Student: Which surface of the target does this antibody Fv cover?

Tutor: The target is a DUF1659 domain-containing protein from an unclassified Bacillus. The Fv covers several strands, a neighbouring helix and the loops around them. All structures and effects on binding here are computed, so they are plausible estimates rather than measurements.

Student: Here is the target: MMAMEVFKQSSMKLKFETGVDELGRPVYKSKTYAYVKNEATVDQVKQAADALGSLSTLPLGAIERSENFEII

And the starting Fv: VH: EVKLEESGGGLVQPGGSMKLSCAASGFTFSDYDMDWVRQSPEKGLEWVAEIWEKSYNYATNYAESVKGRFTISRDDSRSVVYLQMNNLKPEDTGIYYCTGDELQYWGQGTTLTVSS VL: DIVLTQSPASLAVSLGQRATISCRASESFLGVILNQVNWFQQKAGQPPKFLIYATDNLESGVPARFSGSGSGTDFSLIIHPVEEDDTAVYFCQQELAFIYTFGGGTKLEIK

Folding the sequences together gives this model.
């Protein structure tokens, strides 16, 4: 009997650069978008994130995707 | 009890300048991002600018229609947010609201009229 | 460019009846993210007030006769039963990447 992953949900986090801390490391303000479409490809996520990022004057420093699965 | 009180509106000629102030009380001002939103009959409600709190280096964001002309700033020791408006145009006419906590709190607004 | 299109621009509803206000978002982001909208109420001479956040969550103190729904790009504010105190302009609103966009507003009058 083999275990399976069942998709539950995913989100994407856009990290916008707001400046640097006392040690010169980037400081980010993040916006998280829940319920990213289960079958969205990396290219589709990138396109959506870039479209969102283009609305702001702050540099989009990172795009992160998180996925949750149930193991059955 | 949260209170936001805008001031500094009035009549100004096209090409002129005006500075708005918003005095805040009833919350820890330095912990919150602050915004300006304006309202006119022609354009309805329009977000103008945001300034973030100290941990985000007081970073700012502006609507495209005001970039390069308007500057948002804050003084945490006085619990005041400002909007410096330069090169004003007739389409900048409206009621200017100070808002905080992601548009949760609103002042009563101050009126700006840009007219010859 | 993000645009929120509200309809109708105004409506008159009899006391105790149902009012439905529509809001359409111009951007779907390829369906990659869940679109959501907020709703504001603005009574004459007052600033806007939060009514509903994240499509269907009532703000504290908002009566249960207000409800929100929608998905994709189509959203609705429903008021049932309508009361005289509901005379106001209603705005949908969306925040994306720290940019706030408002719909054009819908004026509700009680007949």

Tutor: Numbering is sequential along each chain. Binder residues carry HC for heavy chain or LC for light chain; all others are the target's. Each candidate is built on the best design so far, the reference, and compared with it.

Student: HC Ala59 rests against Thr18. Is the interaction likely to be reinforced by changing it to Glu?

Tutor: No, likely undermined. Glutamate only grazes Thr18 and Leu58, and HC Tyr56 loses Thr18. A charge probably fits poorly beside these uncharged side chains.

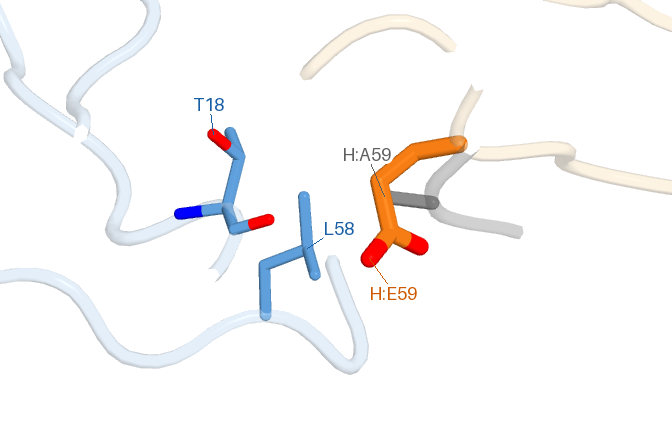
HC Ala59 to Glu near Thr18 and Leu58, with the old side chain gray, the new one orange and target residues blue. In every panel, a dashed line is a polar contact in that particular model; a bond that most other predictions lack is treated as absent in the text.

Student: HC Asp33 forms a salt bridge with Lys29, and the backbone of LC Ala97 hydrogen-bonds to Tyr33. Are HC Asp33 to Ser and LC Ala97 to Gln tolerated together?

Tutor: No, much of the predicted affinity is lost, and the model cannot place the binder reliably. Removing the charge pair or crowding LC 97 could each be responsible.

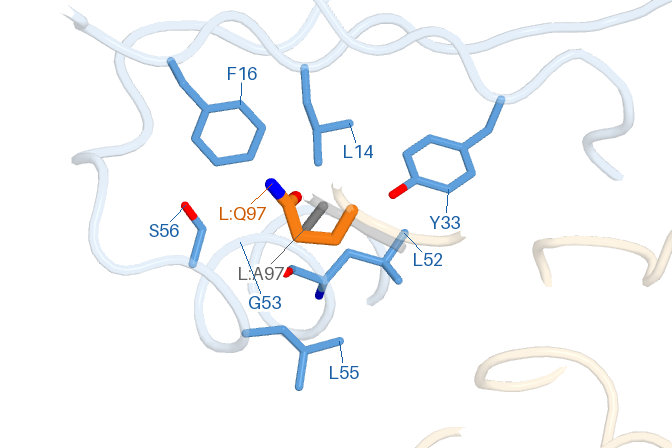
LC Ala97 to Gln near Phe16, Tyr33 and Leu52.

Student: LC Asn35 has no consistent contact with the target. Does changing it to Ile make a better binder?

Tutor: Yes, by prediction, and this becomes the reference. Isoleucine makes no consistent contact either, though HC Asn57 gains a hydrogen bond to the Val20 backbone. The contacts don't really explain the gain; perhaps the loop's shape benefits.

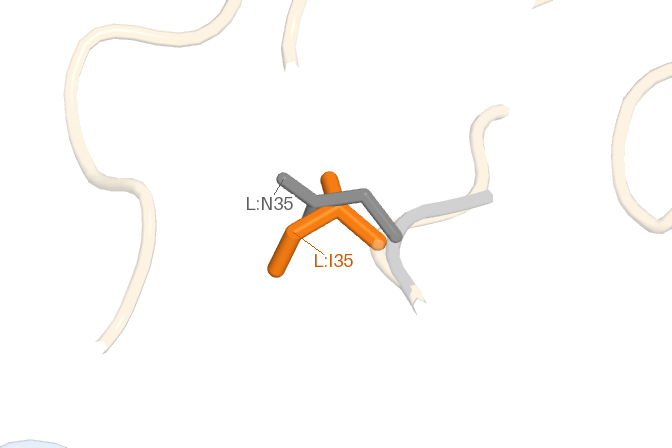
LC Asn35 to Ile, with no target residue close enough to draw.

Student: HC Asn57 has that bond, LC Ile33 touches Tyr33 and Leu52, and LC Leu96 touches Leu52. Which way does affinity move with HC Asn57 to Ser, LC Ile33 to Val and LC Leu96 to Met?

Tutor: Downward, in the prediction. Serine keeps the bond, valine trades Leu52 for Met12, and methionine adds Tyr33. These contacts offer no clear culprit.

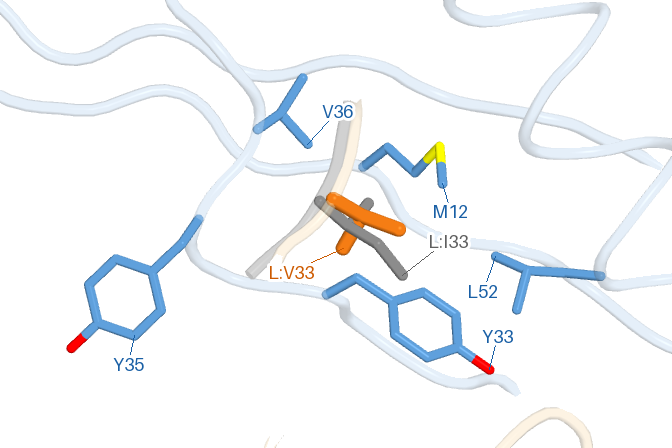
LC Ile33 to Val near Met12, Tyr33 and Leu52.

Student: HC Tyr56 lies against Tyr28 and Lys29, LC Leu34 against Tyr35, and LC Ala97 bonds to Tyr33. How would you describe the impact of HC Tyr56 to Phe, LC Leu34 to Trp and LC Ala97 to Leu?

Tutor: Strongly negative, most likely. Phenylalanine loses Tyr28. Tryptophan adds Lys37 and a backbone bond with Tyr35, and leucine adds Phe16 and Lys31, but contacts with Gln47, Leu55 and Thr57 disappear elsewhere. The extra bulk may shift the binder.

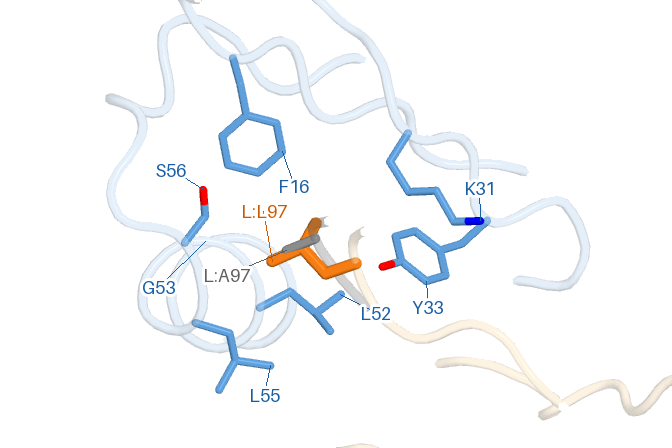
LC Ala97 to Leu near Phe16, Lys31 and Tyr33.

Student: HC Asn57 bonds to Val20, and LC Ile99 leans on Leu55. Would HC Asn57 to Asp with LC Ile99 to Ala reinforce the interaction?

Tutor: No, they likely weaken it. Both new residues hardly reach the target. Aspartate lacks asparagine's hydrogen-bond donor, and alanine is probably too short to cover Leu55.

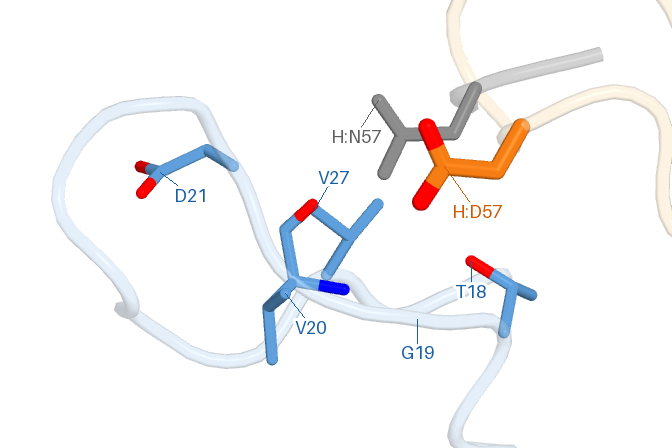
HC Asn57 to Asp near Thr18, Gly19 and Val20.

Student: HC Tyr56 touches Tyr28 and Lys29, and HC Ala59 touches Thr18. LC Val32 sits against Gln44, Val45 and Ala48, its backbone bonded to Lys37. Are HC Tyr56 to Gln, HC Ala59 to His and LC Val32 to Glu tolerated?

Tutor: No, computed affinity falls sharply. Glutamine hydrogen-bonds to Thr18 and Tyr28, and histidine touches Leu58. Glutamate pairs with Lys37, but leaves Val45 and Ala48 and approaches the like-charged Glu39. The new polar contacts may not repay the lost nonpolar packing.

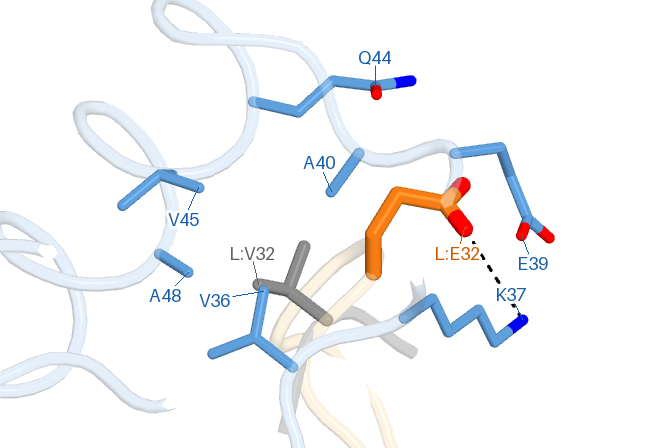
LC Val32 to Glu near Lys37, Glu39 and Val45.

Student: LC Leu30 touches Gln47. Does changing it to Tyr make a better binder?

Tutor: No, it is predicted to be about the same. The ring adds Ala48, while HC Asn57 loses its Val20 bond. There seems to be room here, but little reward. The reference stays.

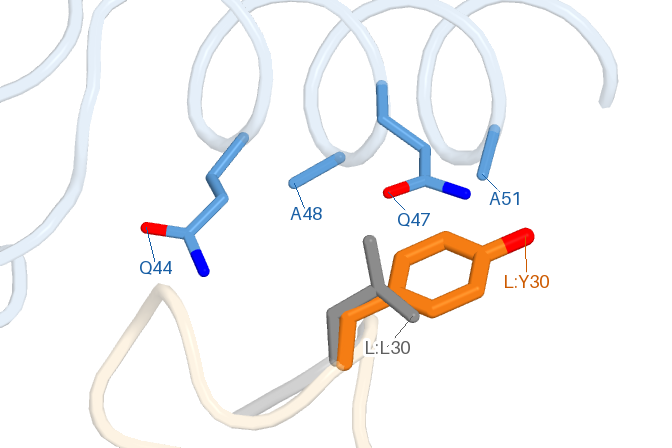
LC Leu30 to Tyr near Gln47 and Ala48.

Student: Where does affinity go if HC Asn57, with its bond to Val20, changes to Phe?

Tutor: Predicted affinity stays about where it is, so the reference holds. The ring lies on Gly19, Val20 and Val27, and that packing plausibly offsets the lost hydrogen bond.

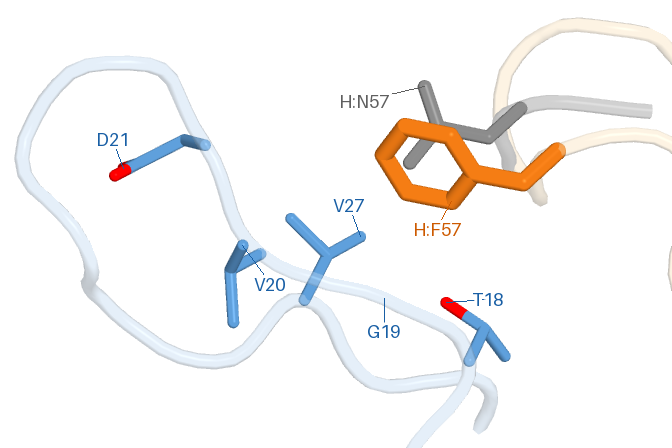
HC Asn57 to Phe near Gly19, Val20 and Val27.

Student: LC Glu95 pairs with Lys31, LC Ala97 bonds to Tyr33, and LC Phe98 contacts Phe16, Lys29 and Lys31. What is the impact of LC Glu95 to Asp, LC Ala97 to Tyr and LC Phe98 to Val?

Tutor: Very negative, most likely. Aspartate keeps the salt bridge, but tyrosine reaches Phe16 without the Tyr33 bond, and valine has no lasting contact. Losing that bond and the ring at LC 98 probably loosens this loop's grip on the strands.

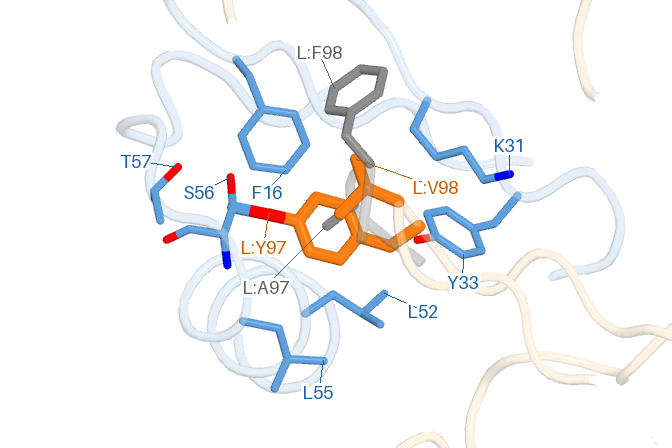
LC Ala97 to Tyr and LC Phe98 to Val near Phe16, Lys31 and Tyr33.

Student: HC Tyr56 touches Tyr28 and Lys29, HC Asn57 bonds to Val20, and LC Leu34 touches Tyr35. Is the interaction reinforced by HC Tyr56 to Lys, HC Asn57 to Arg and LC Leu34 to Val?

Tutor: No, it is likely undermined. Those contacts survive and Thr18 and Val27 join them, though HC Asn61 loses its hydrogen bond to Thr57. Added positive charge near Lys29 may be the cost.

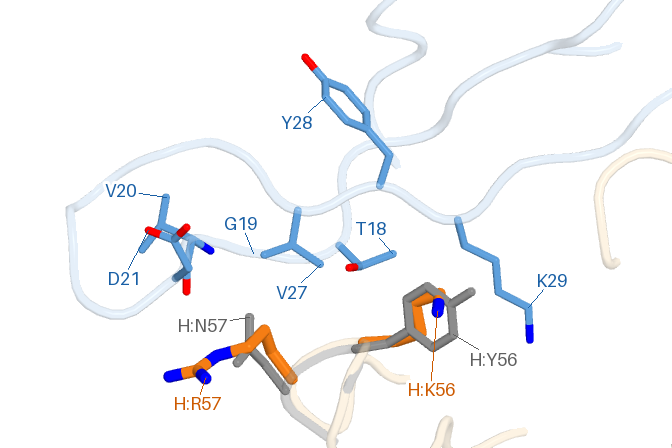
HC Tyr56 to Lys and HC Asn57 to Arg near Val20, Val27 and Lys29.

Student: HC Asn57 bonds to Val20, HC Ala59 meets Thr18, and LC Ile33 meets Tyr33 and Leu52. Are HC Asn57 to Phe, HC Ala59 to Ile and LC Ile33 to Val tolerated?

Tutor: Yes, and predicted affinity even improves, making this the reference. Phenylalanine covers Thr18, Gly19, Val20 and Val27, isoleucine keeps Thr18, and valine contacts Met12, Tyr33 and Val36. HC Glu102 also pairs with Lys31. Broader nonpolar packing may help, but the phenylalanine alone is neutral, and neither other change is isolated.

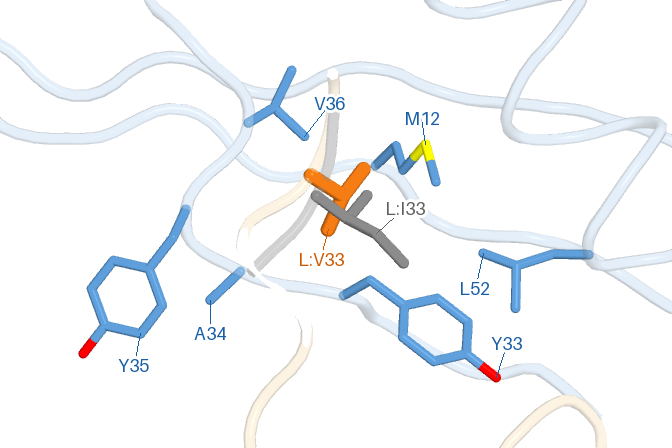
LC Ile33 to Val near Met12, Tyr33 and Val36.

Student: LC Val33 has those contacts, the LC Gly31 backbone bonds to Lys37, and LC Leu96 touches Leu52 and Leu55. Do LC Gly31 to Ser, LC Val33 to Thr and LC Leu96 to Glu make a better binder?

Tutor: No, a worse one, by prediction. Serine keeps the bond, but threonine retains only Val36 and glutamate only Leu52. Polar groups probably suit these hydrophobic patches poorly.

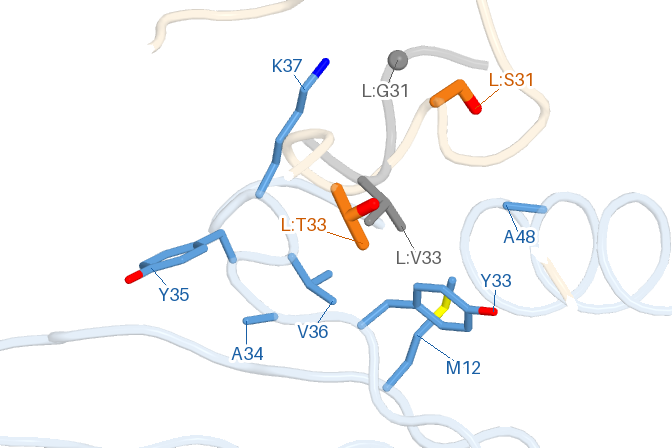
LC Gly31 to Ser and LC Val33 to Thr near Met12, Val36 and Lys37.

Student: HC Trp52 contacts Lys29 and Leu58, and LC Phe29 contacts Ala51 and Leu52. Which way does affinity move with HC Trp52 to Phe and LC Phe29 to Trp?

Tutor: Upward, the model suggests, so this becomes the reference. Both keep their partners, and the tryptophan adds Leu55. HC Ile59 and LC Phe98 now reach Leu58. The larger ring may cover more helix while the smaller lets its neighbours close in, though their effects cannot be separated.

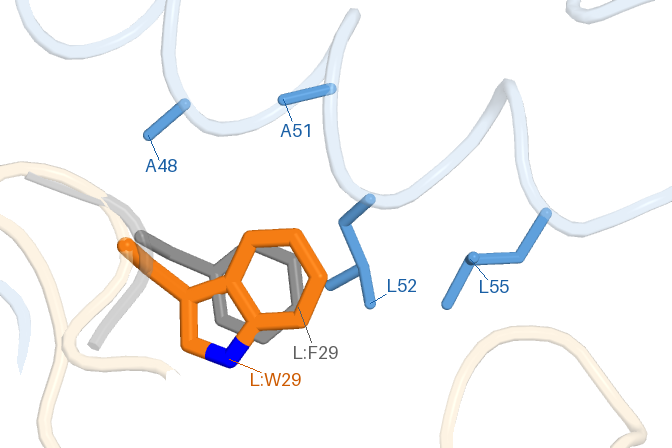
LC Phe29 to Trp near Ala51, Leu52 and Leu55.

Student: HC Ile59 touches Thr18 and Leu58. LC Val32 meets Lys37, Gln44, Val45 and Ala48, and LC Phe98 meets Phe16, Lys29, Lys31 and Leu58. What is the impact of HC Ile59 to Leu, LC Val32 to Thr and LC Phe98 to Tyr?

Tutor: Negative, most likely. Leucine loses Leu58. The other two keep their contacts, but each brings a hydroxyl into largely nonpolar surroundings, where shedding water may be costly.

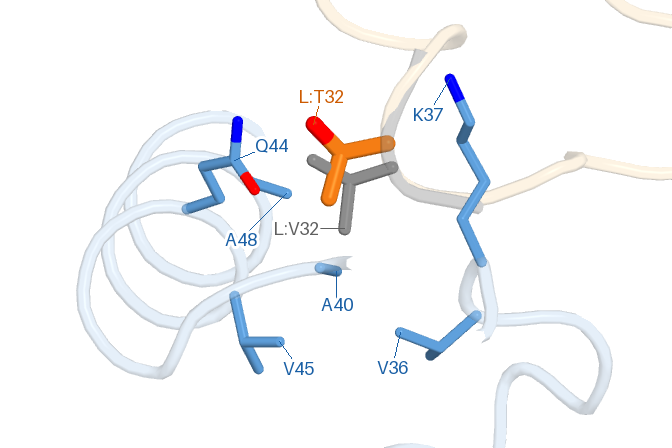
LC Val32 to Thr near Gln44, Val45 and Ala48.

Student: Which design is best overall?

Tutor: The last reference, predicted to bind far better than the start. It carries HC Trp52 to Phe, HC Asn57 to Phe, HC Ala59 to Ile, LC Phe29 to Trp, LC Ile33 to Val and LC Asn35 to Ile.

Its sequence is: VH: EVKLEESGGGLVQPGGSMKLSCAASGFTFSDYDMDWVRQSPEKGLEWVAEIFEKSYFYITNYAESVKGRFTISRDDSRSVVYLQMNNLKPEDTGIYYCTGDELQYWGQGTTLTVSS VL: DIVLTQSPASLAVSLGQRATISCRASESWLGVVLIQVNWFQQKAGQPPKFLIYATDNLESGVPARFSGSGSGTDFSLIIHPVEEDDTAVYFCQQELAFIYTFGGGTKLEIK

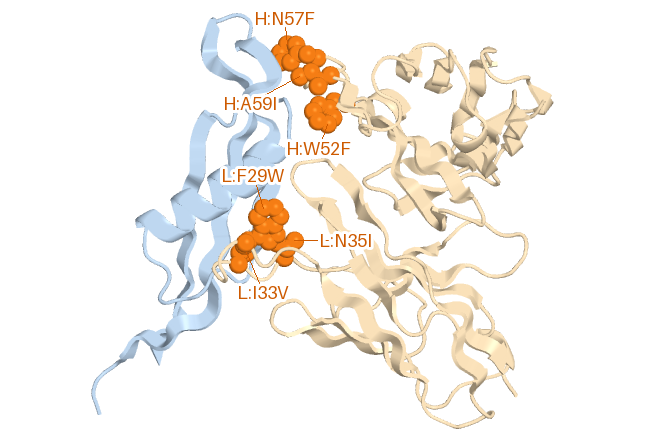
The whole final complex, with the target pale blue, the binder pale orange and side chains that differ from the start as orange spheres.

Student: So what does this target want from a binder?

Tutor: The predictions favor broad nonpolar coverage. On the helix, that means LC Trp29, LC Val32, LC Leu96 and LC Ile99. On the strands and loops, it means rings at HC 52, HC 56, HC 57 and LC 98, with branched hydrophobic residues at HC 59, LC 33 and LC 35.

They favor keeping acids that meet lysines, HC Asp33 with Lys29 and both LC Glu95 and HC Glu102 with Lys31, along with backbone bonds to Tyr33, Tyr35 and Lys37. LC 97 seems best left small, since every candidate enlarging it fares far worse, though always alongside other changes. With the same caution, the predictions argue against shrinking LC Phe98 or LC Ile99, adding positive charge near Lys29, or putting polar groups on the hydrophobic patches.